The target is glutathione S-transferase.

Target sequence: MLTLYEFSKSGNCYKIRLLLNQLQLPYVRVEKNILKGETRTPEFLSLNPNGRLPVVQIESGDVLVESNSILFYFAEGTNYLPEDQLGRQQVLQWMFFEQYNLEPNVGSVRFWFMQDKTEDDPEWPNIKKKKEKGYEALHVMEKHLGGVQEKYFVQNRYTIADIALYAYAHVATEGGFELLNFPNIQQWLKNVESQPNYLLISA

Starting minibinder sequence: RRADDAEDEADDAFLRIFRAWLRLYEDAGDGRLLELFPRATGELREILRSQRRAGATKFEIFDAMYAFLREAAR

Here is the predicted structure of the unmutated complex.
């Protein structure tokens, strides 16, 4: 039985639930509250020394960490990852884009608001910078989707690149990101949401 | 009337969180909703209290408040 250690509100953890549900792979959820320091205990750090979520323990007892790497592990040999070398590289490049350009800006602003902070918080100037960088990332995504007339990011196929990008893009308004000027992203969100066995982040 | 005062203060704290969110959200727009915000706080408190009784989440409440401000600004 797979075990997913997660914070259920996290987009990074949602990536794993969405893929496992679409693969119809059963798993057990173990909630860890980041806001209460539950990933910083000696017990959790023995599981993941980096103190972060998601963490997946597989039946062998091996532990998988890093959300986009976990997606890659489960997608191997499935329709959610192309078999050809170029397609695999294109999936990986978008997953690195997500982890470096999208999540650190869109996801972190969302998490900041989850903590009930306001513009009198000393991080406010950083939040405003992350807003700018988040829009830059959204514009890259918008241009790509518009330029190739594809339903999805790689080879007109639903892949783990889409799962990774969708996780934070679809809740970007929670971080104050307006999507009105991103019609290709808006259509792409609908395309992802139409996939079989789609699961809401709140599920 | 201390209970009423505490509720008003808690509601004002929430409205400041919403205003911070709106500053980010409307920076892609024309700024009219931020100018309207201080004149609409009574209505926004009503929305907050109503939505909380209905069990709405923080971001569902933000959506309701934003929709109100958009309509009021037309």
């Amino acid at each position: 039985m797979l075990t997913l250690y997660e914070f259920s509100k996290s987009g990074n953890c949602y990536k794993i639930r969405l893929l496992l549900n679409q693969l119809q792979l059963p798993y057990v959820r173990v909630e860890k509250n980041i806001l209460k320091g539950e990933t910083r205990t000696p017990e959790f750090l023995s599981l993941n020394p980096n103190g972060r979520l998601p963490v997946v323990q597989i039946e062998s007892g091996d532990v998988l960490v890093e959300s986009n790497s976990i997606l890659f592990y489960f997608a191997e040999g499935t329709n959610y990852l192309p078999e050809d070398q170029l397609g695999r590289q294109q999936v990986l490049q978008w997953m690195f884009f997500e982890q470096y350009n999208l999540e650190p800006n869109v996801g972190s602003v969302r998490f900041w608001f989850m903590q009930d902070k306001t513009e009198d918080d000393p991080e406010w100037p950083n939040i405003k910078k992350k807003k700018e960088k988040g829009y830059e990332a959204l514009h890259v995504m918008e241009k790509h989707l518009g330029g190739v007339q594809e339903k999805y990011f790689v080879q007109n196929r639903y892949t783990i690149a889409d799962i990774a990008l969708y996780a934070y893009a679809h809740v970007a308004t929670e971080g104050g990101f307006e999507l009105l000027n991103f019609p290709n992203i808006q259509q792409w969100l609908k395309n992802v949401e139409s996939q079989p066995n789609y699961l809401l982040i709140s599920a | 009337r201390r209970a009423d005062d505490a509720e008003d203060e808690a509601d004002d704290a929430f409205l400041r969180i919403f205003r911070a969110w709106l500053r980010l959200y409307e920076d892609a727009g024309d700024g009219r909703l931020l100018e309207l915000f201080p004149r609409a706080t009574g209505e926004l408190r009503e929305i907050l209290r109503s939505q909380r009784r209905a069990g709405a989440t923080k971001f569902e409440i933000f959506d309701a408040m934003y929709a109100f401000l958009r309509e009021a600004a037309r």

All structures and binding effects described here are computational predictions that only experiments could confirm.

## Design 1

With the starting sequence as the baseline, the binder takes two mutations: leucine 24 to threonine and phenylalanine 59 to leucine. Leu24, on helix 1, rests against the target's Phe113, Trp124 and Lys131, while Phe59, on helix 3, meets target Phe113 and Glu174. Predicted binding is greatly reduced, and no reliable bound arrangement emerges. Both replacements are smaller, so they may leave the target's Phe113 poorly covered. Neither is kept.

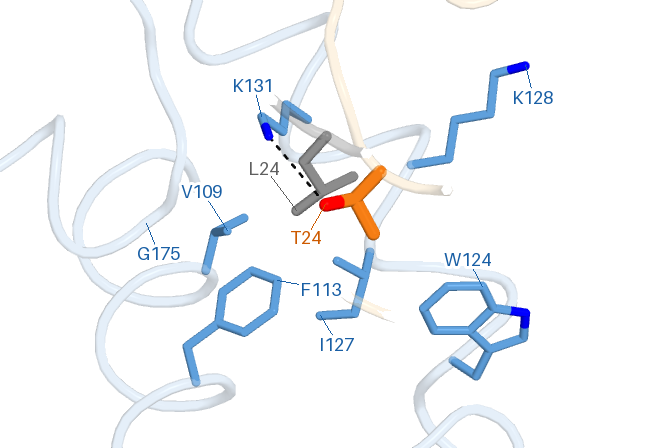
Binder leucine 24 to threonine, with the old side chain gray, the new one orange, and target residues including Phe113, Trp124 and Lys131 blue. These views use one predicted model apiece and draw its polar contacts as dashes; the text follows the consensus of the predictions, so the two can differ.

## Design 2

The mutations are isoleucine 17 to threonine and tryptophan 21 to lysine, both on helix 1. Binder Ile17 touches target Asp116, and Trp21 lies against target Phe113 and Gly176 while hydrogen bonding to the backbone of Thr173. Predicted affinity falls sharply, so the baseline stays. The binder cannot be placed with confidence, perhaps because a flexible, charged lysine is a poor substitute for a broad indole ring.

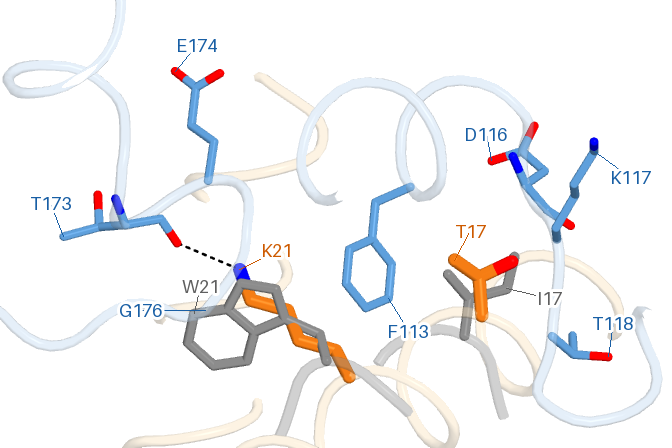
Binder tryptophan 21 to lysine and isoleucine 17 to threonine, near target Phe113, Asp116, Thr173 and Gly176.

## Design 3

Isoleucine 17 to threonine is now paired with tyrosine 25 to arginine. In the baseline, Ile17 contacts target Asp116, and Tyr25, also on helix 1, lies along the target loop of Gly176, Phe177 and Glu178. The predicted effect is positive, and this design becomes the baseline.

Thr17 still touches target Asp116 and adds hydrogen bonds to the backbone of Asp116 and Lys117. Arg25 stays against target Gly176 and forms a salt bridge with Glu178. Elsewhere, binder Arg16 reaches target Thr118, while binder Trp21 and Lys58 gain hydrogen bonds to the target backbone at Glu174 and Met114, respectively. Polar side chains plausibly suit these acidic loops, though neither mutation can take the credit alone. Since Thr17 is tolerated here, losing Trp21 is the likelier problem in design 2.

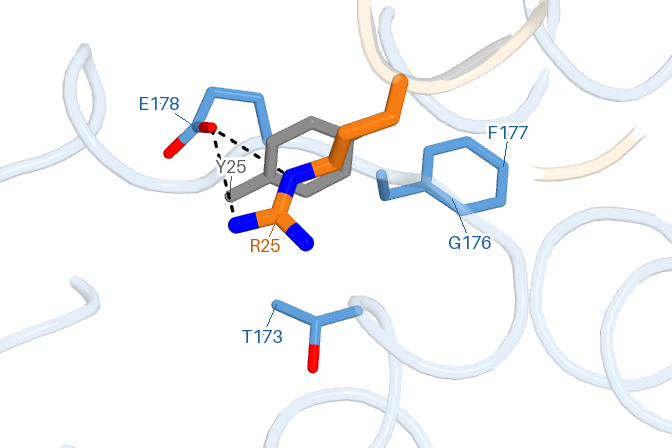
Binder tyrosine 25 to arginine, beside target Gly176, Phe177 and Glu178.

## Design 4

This design changes leucine 24 to tyrosine and phenylalanine 59 to tyrosine. Binder Leu24 sits among target Phe113, Trp124 and Lys131, and Phe59 now touches target Phe113, Met114 and Glu174. The pair is predicted to diminish binding severely and is dropped. No dependable complex is found. Tyrosine may be too bulky at position 24, or its hydroxyl costly to bury at 59.

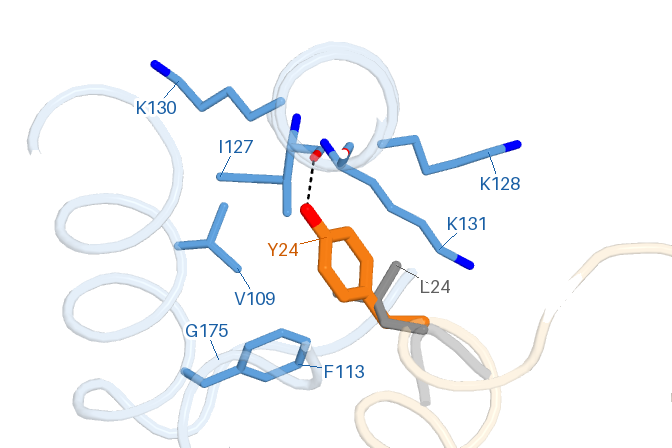
Binder leucine 24 to tyrosine, with target Phe113, Ile127 and Lys131.

## Design 5

Next come arginine 25 to lysine and lysine 58 to isoleucine. Binder Arg25 contacts target Gly176 and pairs with Glu178. Lys58, on the binder's helix 3, forms a salt bridge with target Asp116 and hydrogen bonds to the backbone of Phe113 and Met114. Predicted affinity falls far below the baseline.

Lys25 preserves the salt bridge to target Glu178, but Ile58 merely leans on target Met114, and binder Trp21 loses its bond to target Thr173. Removing the charged hydrogen-bond donor at 58 is probably the larger cost.

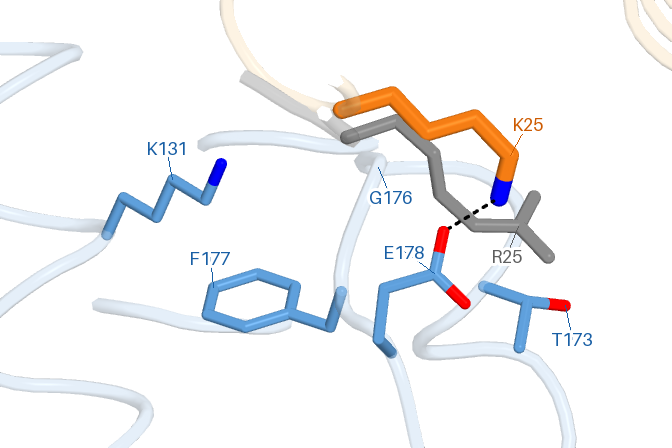
Binder arginine 25 to lysine, near target Gly176 and Glu178.

## Design 6

The binder changes tryptophan 21 to threonine and phenylalanine 59 to histidine. Both original rings touch target Phe113, and Trp21 also hydrogen bonds to the target backbone at Thr173 and Glu174. The predicted effect is strongly negative. The binder's position becomes uncertain, possibly because smaller, more polar side chains offer too little hydrophobic surface.

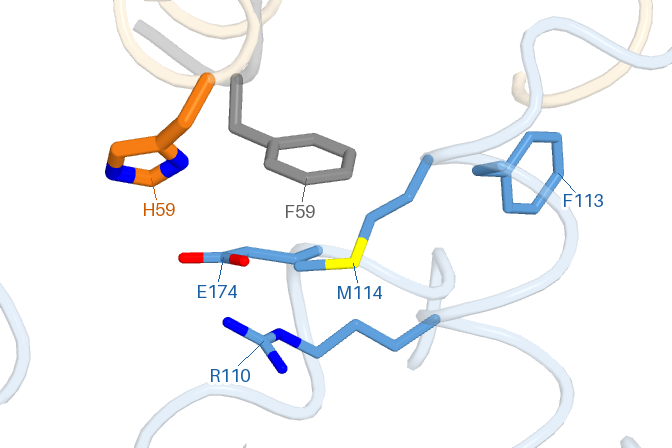
Binder phenylalanine 59 to histidine, overlaid on the baseline pose beside target Arg110, Phe113, Met114 and Glu174.

## Design 7

Both mutations lie on helix 3: lysine 58 to arginine and phenylalanine 62 to tyrosine. Binder Lys58 engages target Asp116 and the backbone of Phe113 and Met114, whereas Phe62 has no lasting contact with the target. Predicted binding is reduced, and the baseline holds.

Arg58 retains the salt bridge but not the backbone hydrogen bonds, Tyr62 finds no steady partner, and binder Arg16 leaves target Thr118. This suggests that charge alone is not enough at 58, where lysine's compact amino group may fit better than a flat guanidinium.

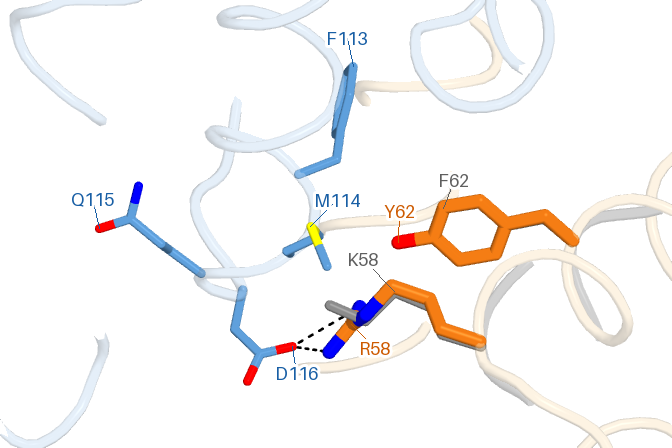
Binder lysine 58 to arginine and phenylalanine 62 to tyrosine, with target Phe113, Met114 and Asp116.

## Design 8

On helix 1, the mutations are arginine 16 to leucine and arginine 23 to alanine. Binder Arg16 touches target Thr118, while Arg23 lies against target Trp124 and forms a salt bridge with Glu119. Predicted binding is essentially unchanged, and the mutations are not carried forward.

Leu16 and Ala23 still reach target Thr118 and Trp124, respectively, but the salt bridge is gone. It may contribute little, as is common for ion pairs that compete with water.

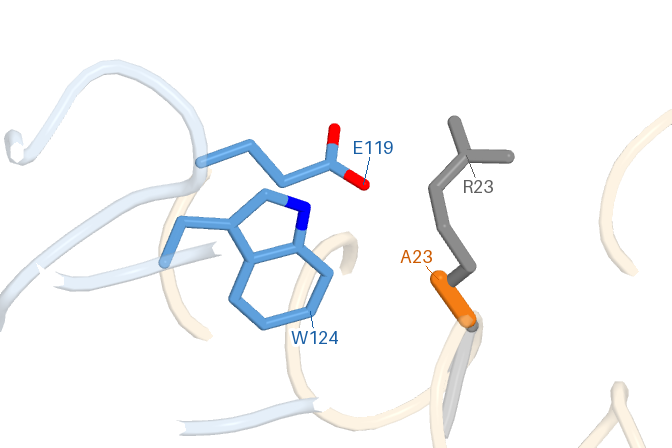
Binder arginine 23 to alanine, next to target Glu119 and Trp124.

## Design 9

Here tryptophan 21 to tyrosine accompanies phenylalanine 59 to leucine. Binder Trp21 spans target Phe113 and Gly176 and bonds to the backbone of Thr173 and Glu174; Phe59 meets target Phe113, Met114 and Glu174. Predicted affinity falls steeply.

Tyr21 keeps much of the packing but lacks the hydrogen bond to target Glu174, and Leu59 no longer reaches target Phe113 or Met114. Binder Thr17 also loses its bonds to the target backbone, so the smaller side chains may unsettle the wider interface.

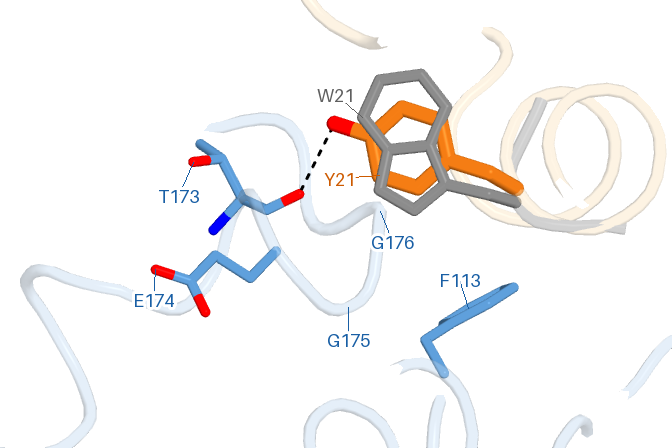
Binder tryptophan 21 to tyrosine, among target Phe113, Thr173, Glu174 and Gly176.

## Design 10

This design combines threonine 17 to tyrosine with phenylalanine 59 to lysine. Binder Thr17 bonds to the target backbone at Asp116 and Lys117, and Phe59 rests on target Phe113, Met114 and Glu174. The predicted effect is heavily negative, with no trustworthy complex to inspect. Tyrosine may crowd the loop, while lysine would bring a charge to a partly hydrophobic patch.

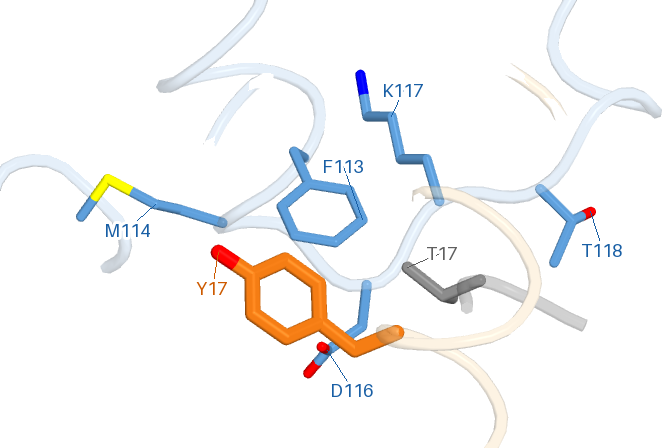
Binder threonine 17 to tyrosine, near target Asp116, Lys117 and Thr118.

## Design 11

The mutations are aspartate 27 to isoleucine and phenylalanine 59 to valine. Asp27, on the binder's helix 1, forms a salt bridge with target Lys131, and Phe59 contacts target Phe113, Met114 and Glu174. Together they are predicted to diminish binding greatly. The bound geometry is unresolved, but isoleucine cannot form an ion pair, and valine is probably too short to replace the ring.

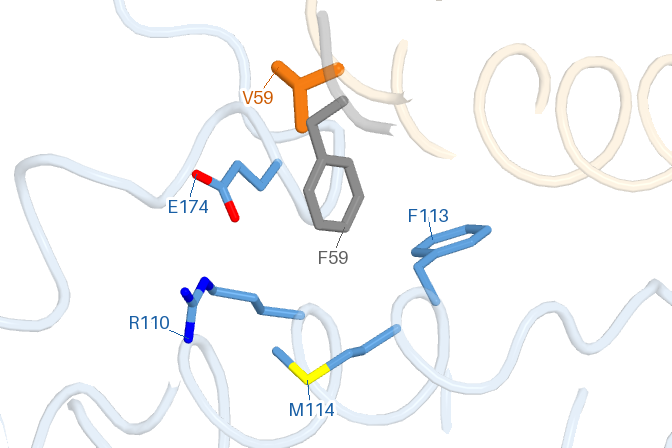
Binder phenylalanine 59 to valine, with target Arg110, Phe113, Met114 and Glu174.

## Design 12

Tryptophan 21 to isoleucine comes with phenylalanine 59 to asparagine. In the baseline, both binder rings lie against target Phe113, with Trp21 also bonding to the target backbone. Predicted binding is much reduced, and the binder has no convincing placement. As in design 6, the likely cause is lost aromatic surface, and isoleucine's side chain cannot donate a hydrogen bond either.

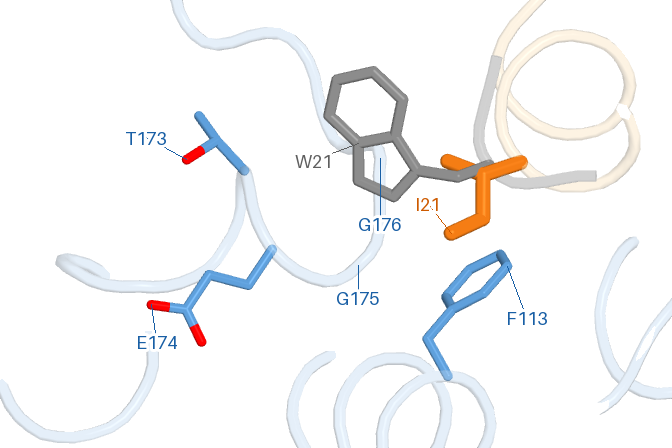
Binder tryptophan 21 to isoleucine, overlaid on the baseline pose near target Phe113, Thr173, Glu174 and Gly176.

## Design 13

Helix 1 receives aspartate 8 to arginine and threonine 17 to asparagine. Binder Asp8 has no persistent target contact, while Thr17 touches target Asp116 and bonds to the backbone of Asp116 and Lys117. Predicted affinity rises, and both mutations join Arg25 in the new baseline.

Asn17 keeps the contact with target Asp116 and the bond to Lys117, while Arg8 has no steady partner. Binder Ala20, Arg25 and Asp27 gain packing against target Trp112, Glu178 and Lys131, respectively, although Ala20 leaves target Thr118 and binder Lys58 loses its bond to target Met114. Asparagine may let the helix settle more snugly, or the charge reversal at 8 may favor this acidic site from a distance. The two contributions cannot be separated.

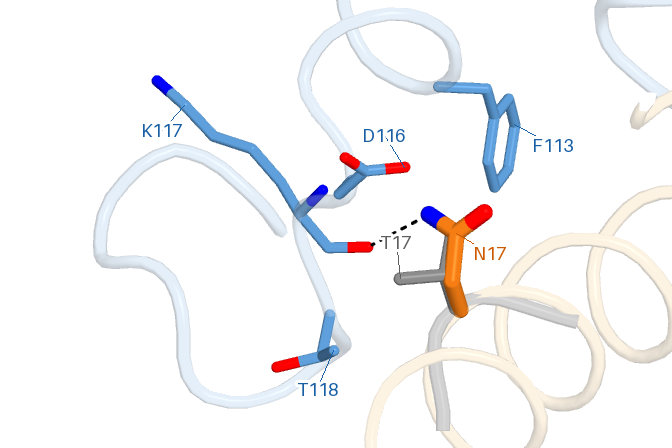
Binder threonine 17 to asparagine, beside target Asp116, Lys117 and Thr118.

## Design 14

The binder changes leucine 24 to alanine and aspartate 27 to histidine. Leu24 nestles against target Phe113, Trp124 and Lys131, and Asp27 pairs with that same lysine. Relative to the new baseline, the predicted effect is strongly negative.

Ala24 keeps a backbone hydrogen bond to target Lys131, but its side chain reaches only target Phe113, and His27 makes no stable contact. Thinner hydrophobic packing and the missing salt bridge could both be responsible.

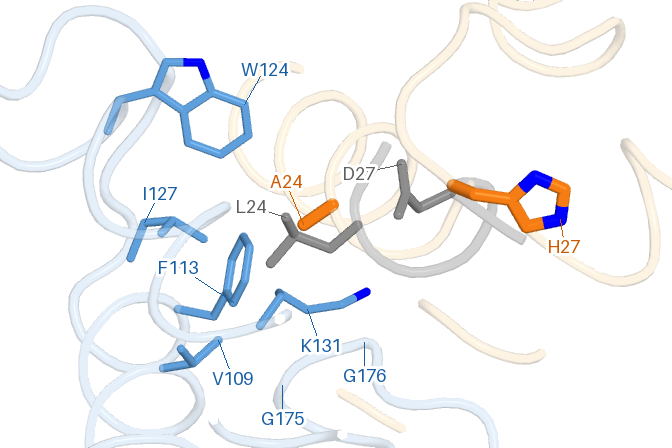
Binder leucine 24 to alanine and aspartate 27 to histidine, with target Phe113, Trp124 and Lys131.

## Design 15

On helix 3, lysine 58 to glutamate is paired with tyrosine 66 to asparagine. Binder Lys58 engages target Asp116 and the Phe113 backbone, while Tyr66 only grazes target Glu178. Predicted binding is sharply reduced.

Neither new residue holds a target contact. Helix 1 gains some contacts and loses others, including that of binder Ala20 with target Phe113. The simplest inference is that Glu58 replaces attraction to the target's Asp116 with repulsion.

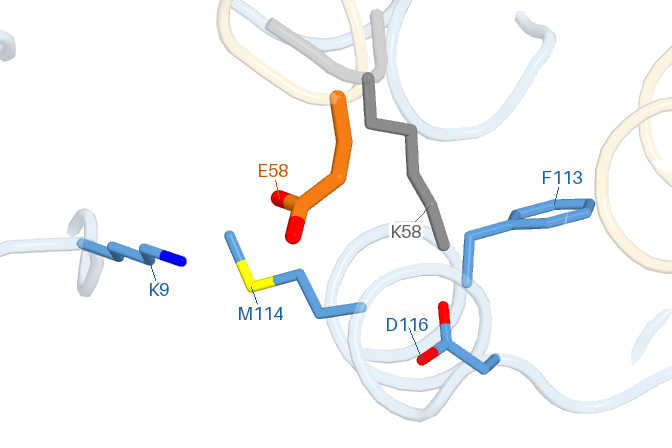
Binder lysine 58 to glutamate, near target Lys9, Phe113, Met114 and Asp116.

## Design 16

This design carries arginine 19 to leucine and lysine 58 to alanine. Arg19, on the binder's helix 1, forms a salt bridge with target Glu119, and Lys58 links to target Asp116 and the Phe113 backbone. Predicted affinity falls a long way, leaving no well-defined complex. Neither replacement can pair with an acid. The other Lys58 variants point toward that position, though Arg19 may matter too.

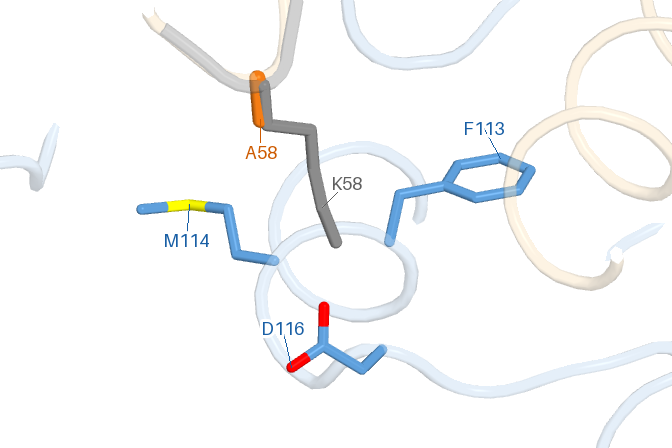
Binder lysine 58 to alanine, overlaid on the baseline pose with target Phe113, Met114 and Asp116.

## Design 17

Tryptophan 21 to tyrosine and phenylalanine 59 to leucine are applied to the current baseline. Binder Trp21 still contacts target Phe113, Gly176 and the backbone of Thr173 and Glu174, and Phe59 meets target Phe113, Met114 and Glu174. The pair is predicted to diminish binding severely and is discarded.

Tyr21 touches target Gly175 but lacks the bond to Glu174, while Leu59 contacts only target Glu174. Binder Arg25 and Asp27 also lose packing. The resemblance to design 9 suggests that these smaller residues fit poorly in either background.

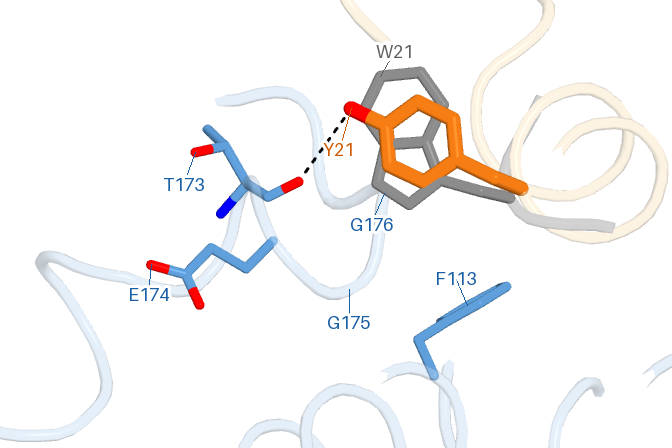
Binder tryptophan 21 to tyrosine, beside target Phe113, Thr173, Glu174 and Gly175.

## What the predictions favor

Design 13 is the best overall, with predicted binding greatly improved over the start. Its net mutations are aspartate 8 to arginine, isoleucine 17 to asparagine and tyrosine 25 to arginine.

Final sequence: RRADDAEREADDAFLRNFRAWLRLREDAGDGRLLELFPRATGELREILRSQRRAGATKFEIFDAMYAFLREAAR

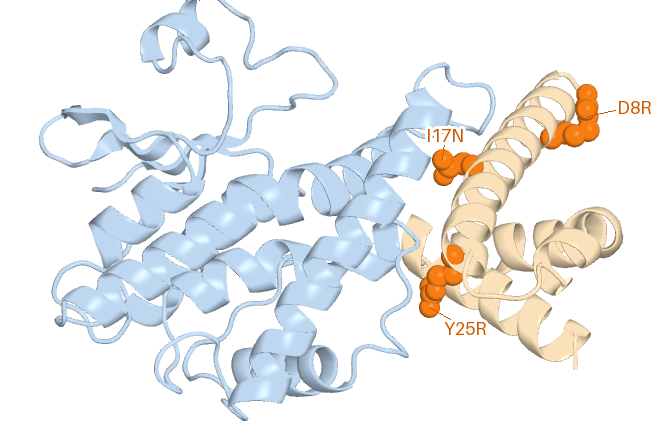
The whole final complex, with the target pale blue, the binder pale orange and side chains that differ from the start as orange spheres.

The predictions favor a hydrophobic core of binder Trp21, Leu24 and Phe59, joined by Ala20, around the target's Phe113. Tryptophan at 21 supplies both a broad ring and a hydrogen-bond donor for the target backbone. Every design altering 21, 24 or 59 has far weaker predicted binding, although mutations always come in pairs, so individual contributions remain inferences.

Around that core, they favor matched polar groups: a small hydrogen-bonding residue such as asparagine or threonine at 17 for the target's Asp116 and Lys117, arginine at 25 for target Glu178, aspartate at 27 for target Lys131, and lysine at 58 for target Asp116 and the neighboring backbone. Binder positions 16 and 23 appear more forgiving.

The predictions argue against shrinking the core residues or making them more polar, placing a bulky ring at 17 or 24, and replacing binder Lys58, even with arginine.